Student: The target is a prolyl-tRNA synthetase associated domain-containing protein from Bacillaceae.

Target sequence: MEKVPDSYKSTLQKMVYESLTKLQISFKRVITDEAISMEDCIEINQKLDMKMVKTLLLCNSKKTRFYLFITTADKPFKSKDFSNALDISRVSFAPPELMESILGVKIGAATVFGVLMDKENVVQVVFDRDVLLEEWYGCSDGTTTGYMKVKTKLIVNNFLTYAKHIPTVIEV

Starting minibinder: QLSDELIDEVDDLFNSFKFMALPYLLYEAYEEAAERGRLSDEEVRRRFAKKLEGFSEEVRERAMKILDKMLEERRR

A model of the two together, with the target as the first chain:
């Protein structure tokens, strides 16, 4: 079982590790310098032997409803296909200030764990079905320097139930 | 508000370069121009261009062109 950090860089990072500990969810993690290059992403995936997911914060035009879309890193994002799959009006990318206020993260650190910060329940978690086919779920710990893998089933079933965010699954 | 064609262009830009920040910065700039009395289109363009200084010329050119189209559509 991996140890939690000695100290935390953000409120969300602290909540992530406290929640995983409370839920007894095992994880493996690495610490990196800020992941800026494609080489850094490849190295992280190799160190953890997993494929890191792509996590996008999307919203409606009124910015009253948000979607945390989790898809495979290599799949192109097509907002038209996403919106059609949910039978909603076409989404756009959320403003960075709302990513920070709603999910407690900066651009580049979006993570499913951010829903711990969503007190007003304005975020719908949406999985690309292909993510759910992977045994291991690789993501940020809420920072740009900490990355982890967790069993996909524990994220979907245990963590999201705890976070009171029931996910939707789509095929795109 | 924005046309489907222009939203497609934003998606394509993101997919072409896989910089997570680009689409968020584009929509941020578009929204800054939408706030009444805050920033002119010219000021929005200048601030956006500054945020892109770390990117290649190709990325900067494509992103600026999309922003210009976004601002033009808003004025209609």

Tutor: All structures and changes in binding discussed here are predictions, not measurements.

Student: The first mutant changes the binder's aspartate 8 to serine. Asp8 forms a salt bridge with the target's Arg90. What happens?

Tutor: There is a large predicted loss, and the binder has no reliable placement. Serine is short and uncharged, so the missing charge pairing is the likely cause.

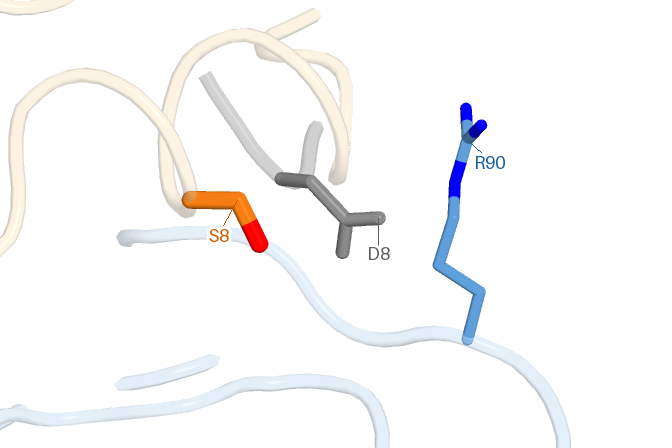
Aspartate 8 to serine beside Arg90, with the old side chain gray, the new one orange and the target's residues blue. Here and below, any dashes link polar atoms that lie close in one sampled model; the description keeps to bonds found in a majority of the models.

Student: What about tyrosine 27 to methionine? Tyr27, in the binder's second helix, rests on the target's Ser92 and Phe93.

Tutor: Predicted binding is improved, and this mutant becomes the parent. Met27 touches only Phe93. The binder's Val10 also reaches that ring and its Gln1 hydrogen-bonds to the target's Ser61, though Asp4 loses a backbone hydrogen bond to Arg90. A flexible side chain may let the helices settle better.

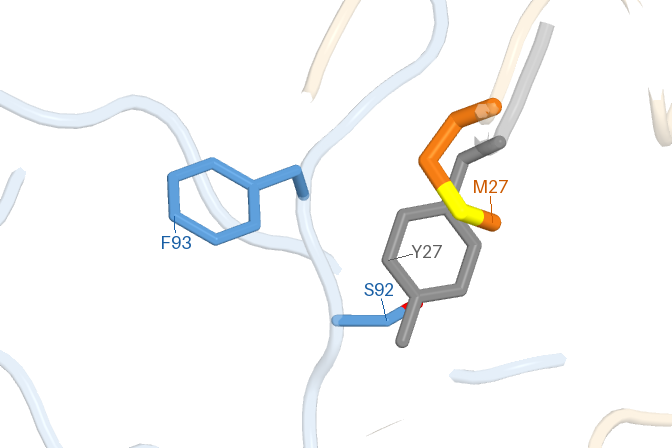
Tyrosine 27 to methionine, with the target's Ser92 and Phe93.

Student: Now take phenylalanine 14 to methionine, phenylalanine 19 to tyrosine, methionine 20 to proline and methionine 27 to tyrosine. On the target, Phe14 touches Lys54, Leu56, Phe77 and Phe93; Phe19 touches Ile36 and Ser37; Met20 meets Met38 and Lys54 and bonds to Ile36's backbone; and Met27 touches Phe93.

Tutor: Together they give a predicted loss. Met14 keeps only Phe77 and Phe93, while Tyr19 and Pro20 just graze the target. Proline cannot donate a backbone hydrogen bond, and Tyr27 undoes the earlier gain, so either may contribute.

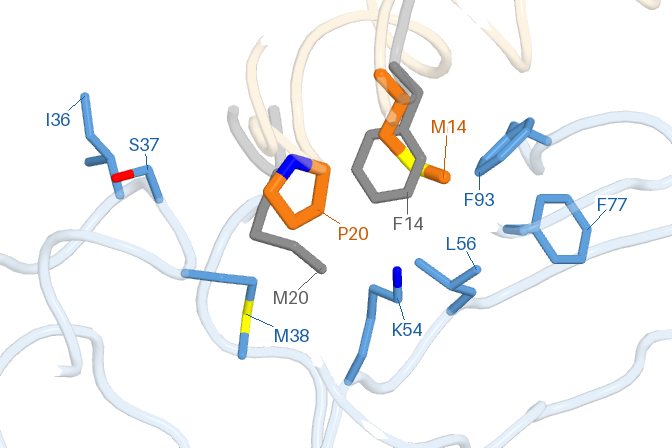
Phenylalanine 14 to methionine and methionine 20 to proline, near the target's Ile36, Lys54, Phe77 and Phe93.

Student: And phenylalanine 19 to tyrosine alone, in the binder loop facing the target's Ile36 and Ser37?

Tutor: Predicted binding is unchanged, so the parent stays. Tyr19 covers the same residues, and its hydroxyl seems to add little.

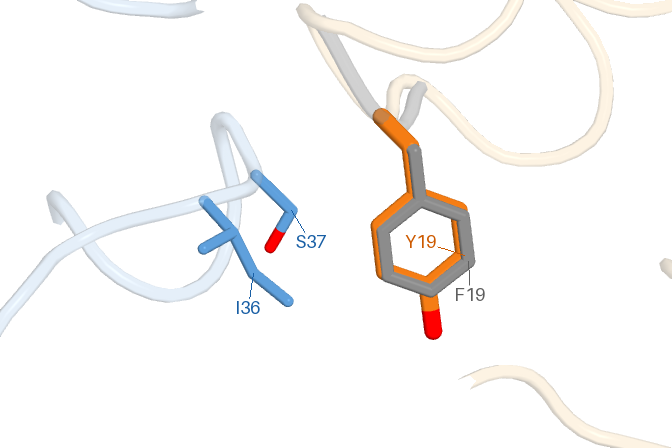
Phenylalanine 19 to tyrosine, with the target's Ile36 and Ser37.

Student: Next come lysine 18 to histidine, tyrosine 24 to glutamate, leucine 25 to lysine and glutamate 28 to arginine. Lys18 pairs backbones with the target's Met38. Tyr24 bonds to the backbone of the target's Leu57 and lies among Phe93, Pro96, Met99 and Ile107. Leu25 touches Ile107, and Glu28 touches Pro96 near Glu97.

Tutor: The set is predicted to be severely damaging. His18 merely leans on Met38, Glu24 and Arg28 touch only Pro96, and Lys25 has no lasting contact. Putting charges on a hydrophobic patch probably outweighs any relief of repulsion from Glu97, but no substitution is isolated.

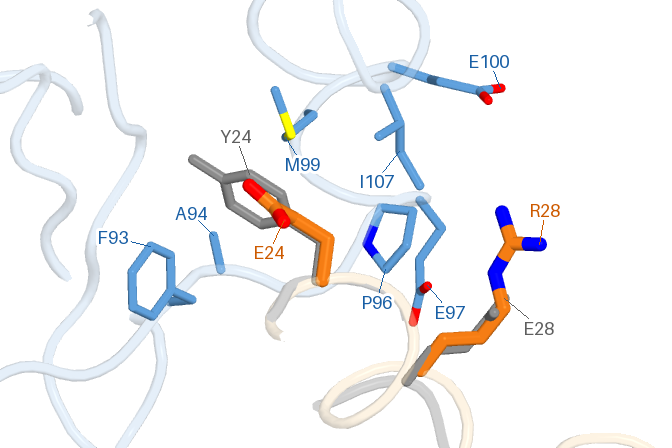
Tyrosine 24 to glutamate and glutamate 28 to arginine, near the target's Phe93, Pro96, Glu97 and Ile107.

Student: Consider isoleucine 7 to tyrosine, alanine 21 to serine, proline 23 to alanine and methionine 27 to tyrosine. Ile7 lies against the target's Arg90, Ala21 against Ile107, and the others against Phe93.

Tutor: Predicted binding is sharply reduced. Tyr7, Ala23 and Tyr27 keep those partners, while Ser21 hardly reaches Ile107. Losing Met27 may hurt, as may losing a proline that shapes the start of the second helix, but the contacts don't explain so large a drop.

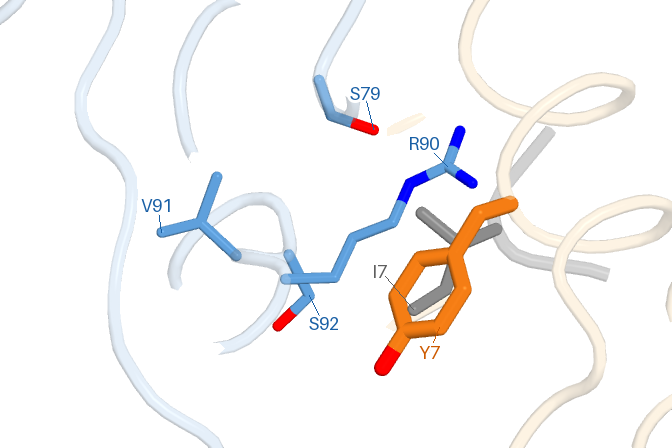
Isoleucine 7 to tyrosine, with the target's Ser79, Arg90, Val91 and Ser92.

Student: How does phenylalanine 14 to methionine fare alone, among the target's Lys54, Leu56, Phe77 and Phe93?

Tutor: It is predicted to be tolerated, without displacing the parent. Met14 misses Lys54 but reaches the others, so a long, flexible hydrophobic chain can apparently stand in for the ring.

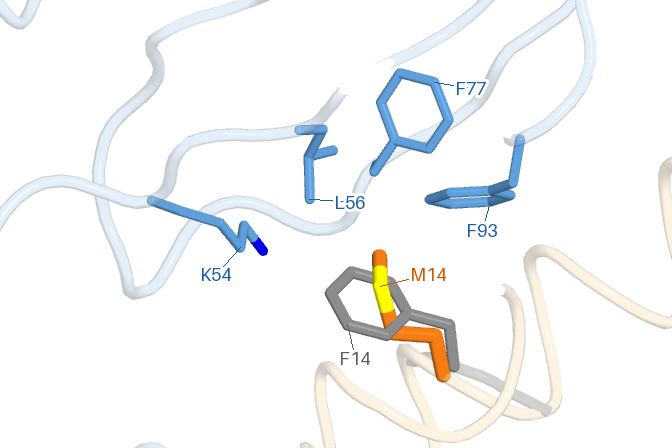
Phenylalanine 14 to methionine, with the target's Lys54, Leu56, Phe77 and Phe93.

Student: What of isoleucine 7 to lysine, serine 16 to threonine, phenylalanine 19 to tyrosine and glutamate 35 to asparagine? Ile7 touches the target's Arg90, and Phe19 its Ile36 and Ser37. The other two make no regular contact.

Tutor: The result is a predicted gain, and all four enter the new parent. Lys7 still lies along Arg90 and adds a hydrogen bond to its backbone. Tyr19 keeps its partners, while Thr16 and Asn35 remain off the target. That bond might help, but the gain belongs to the set.

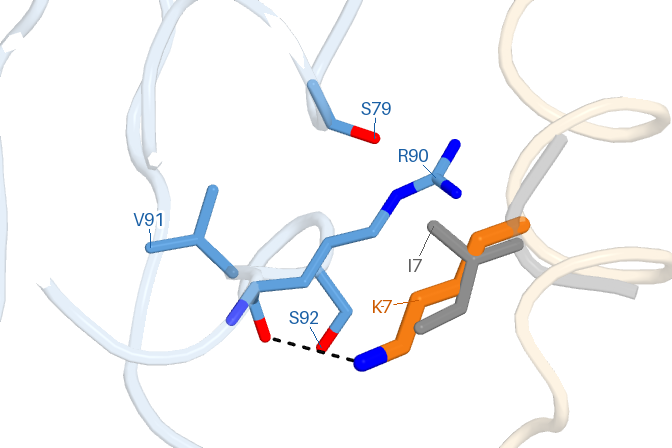
Isoleucine 7 to lysine, with the target's Ser79, Arg90, Val91 and Ser92.

Student: The binder's Glu31 forms a salt bridge with the target's Lys63 and touches Pro95. What does glutamate 31 to tyrosine do?

Tutor: It makes no real difference to predicted binding and is not kept. Tyr31 rests on both residues without the salt bridge. Either that bridge is worth little or the ring's packing compensates.

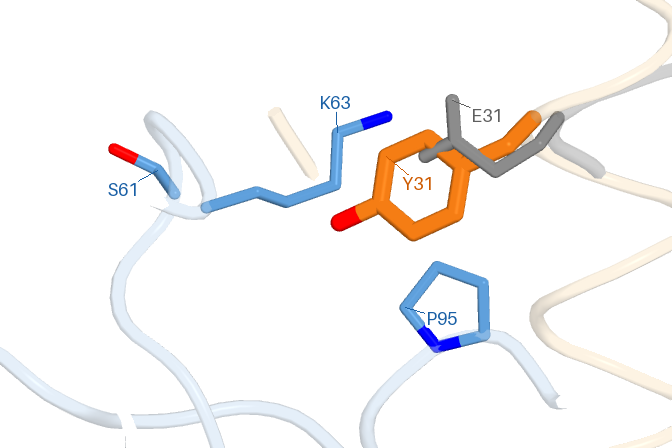
Glutamate 31 to tyrosine, with the target's Ser61, Lys63 and Pro95.

Student: And phenylalanine 14 to isoleucine, again facing the target's Lys54, Leu56, Phe77 and Phe93?

Tutor: Here predicted binding is reduced. Ile14 touches only Phe93, and the binder's loop loses its hold on the target's Ile36. Isoleucine is shorter than methionine and branches near the backbone, so reach seems to matter as well as hydrophobicity.

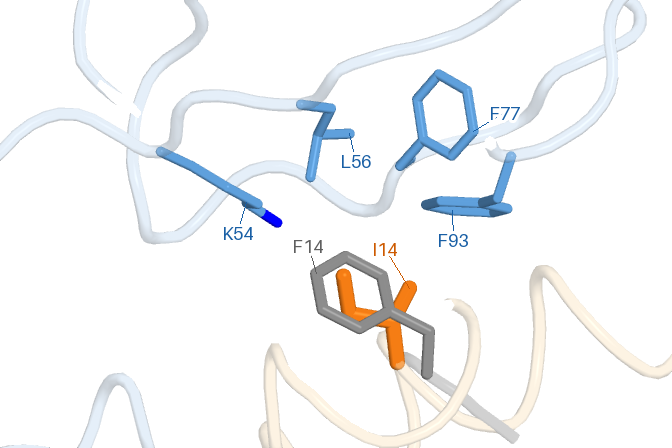
Phenylalanine 14 to isoleucine, with the target's Lys54, Leu56, Phe77 and Phe93.

Student: Lys7 lies along the target's Arg90 and bonds to its backbone. What follows from lysine 7 to tyrosine?

Tutor: Predicted binding holds level, and Lys7 stays. Tyr7 gives up the bond but packs against Arg90 and Ser92. The bond therefore looks replaceable, and tyrosine here is unlikely to explain the earlier combined loss by itself.

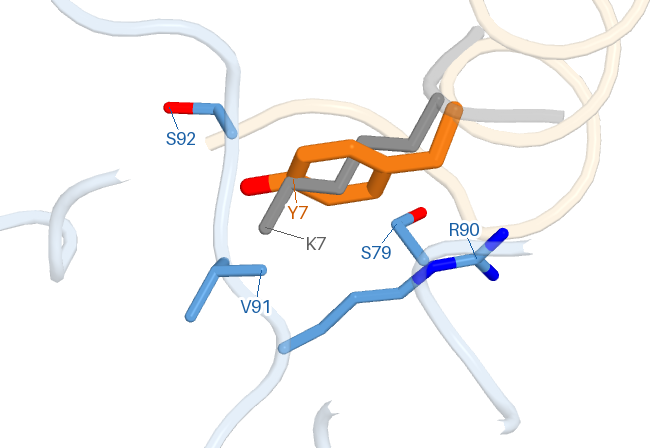
Lysine 7 to tyrosine, with the target's Ser79, Arg90, Val91 and Ser92.

Student: How about methionine 27 to lysine, where Met27 touches the target's Phe93?

Tutor: That brings a large predicted loss, with no dependable bound arrangement to inspect. Lysine is about as long as methionine, so its charge is the suspect, placed against an aromatic ring and near the target's Lys63.

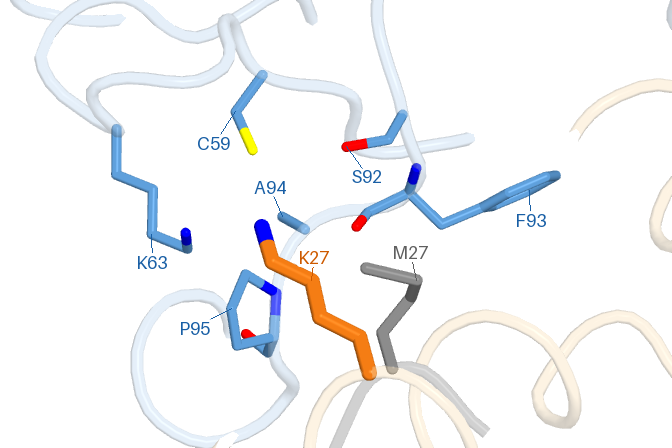
Methionine 27 to lysine, laid onto the parent's pose near the target's Lys63, Phe93 and Pro95.

Student: Asp4 has a salt bridge and a backbone hydrogen bond with the target's Arg90. What about aspartate 4 to glutamate?

Tutor: The substitution is predicted to be neutral, so the parent stands. Glu4 keeps only the salt bridge, suggesting that charge matters more here than exact length.

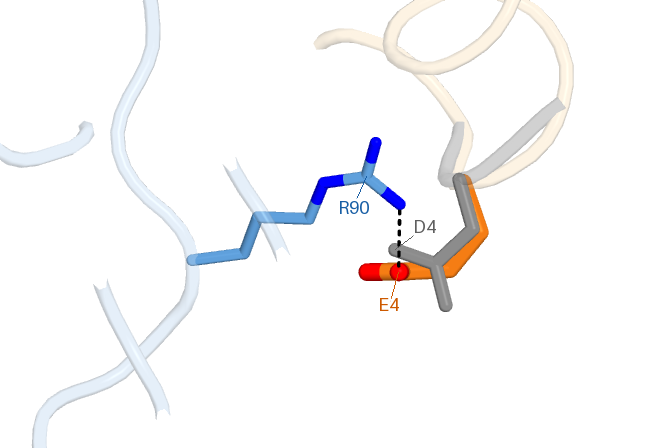
Aspartate 4 to glutamate, with the target's Arg90.

Student: Another mutant combines lysine 7 to arginine, phenylalanine 14 to tyrosine, leucine 25 to phenylalanine and glutamate 28 to aspartate. In order, the old residues meet the target's Arg90, the pocket around Leu56 and Phe77, Ile107, and Pro96.

Tutor: Predicted binding is greatly reduced, although all four keep their partners. Arg7 sits close to the like-charged Arg90, and Asp28 close to the target's Glu97. Repulsion, a hydroxyl in a largely hydrophobic pocket or the bulk of Phe25 could each contribute, and this mutant cannot separate them.

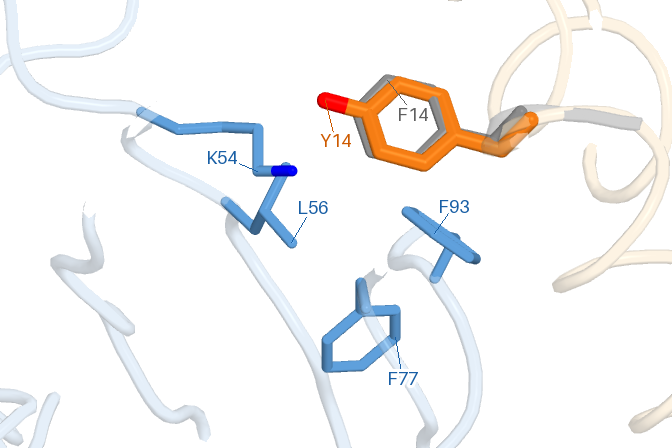
Phenylalanine 14 to tyrosine, with the target's Lys54, Leu56, Phe77 and Phe93.

Student: What does tyrosine 24 to aspartate do? Tyr24 bonds to the backbone of the target's Leu57 and nestles among Phe93, Pro96, Met99 and Ile107.

Tutor: It is predicted to be highly damaging. Asp24 retains only Pro96 and Ile107, and the hydrogen bond is gone. A short acid probably leaves this hydrophobic pocket underfilled, which also fits the loss in the mutant carrying Glu24.

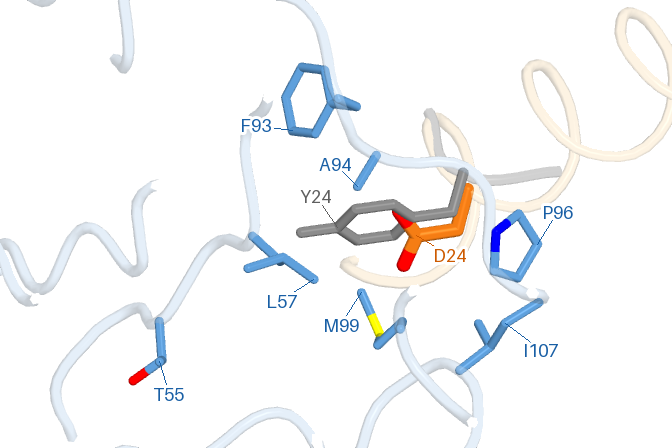
Tyrosine 24 to aspartate, with the target's Leu57, Phe93, Pro96, Met99 and Ile107.

Student: Which design is best overall?

Tutor: The parent carrying Lys7, Thr16, Tyr19, Met27 and Asn35. Its predicted binding is improved over the start, and its interface is modelled with confidence.

Final sequence: QLSDELKDEVDDLFNTFKYMALPYLLMEAYEEAANRGRLSDEEVRRRFAKKLEGFSEEVRERAMKILDKMLEERRR

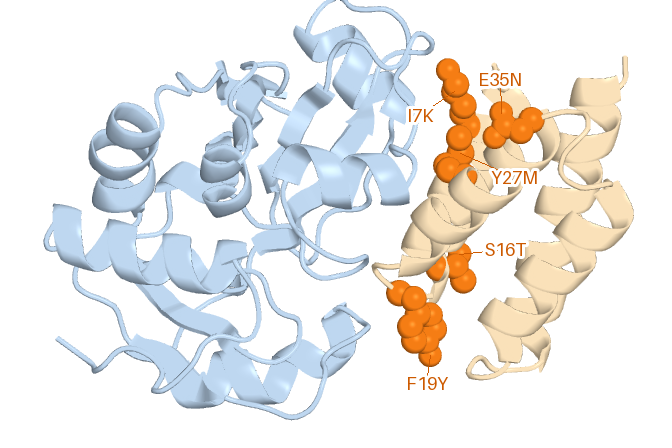
The final complex, with the target pale blue, the binder pale orange and the side chains that differ from the start as orange spheres.

Student: So what does this target want from a binder?

Tutor: The predictions favor acidic residues facing the target's Arg90 and hydrophobic ones around its Phe93. On the binder, that means Asp8, either acid at position 4, phenylalanine or methionine at 14, tyrosine at 24 and methionine at 27. Asp11 and Asn15 also hydrogen-bond to the target's Ser79 and Phe77 respectively, though neither is varied. Positions 7, 19 and 31 allow some choice.

The predictions argue against removing the charge at 8, a short branched side chain at 14, an acid at 24 and lysine at 27. Proline at 20 and like charges near the target's Arg90 or Glu97 are also suspect, but only on evidence from combined substitutions.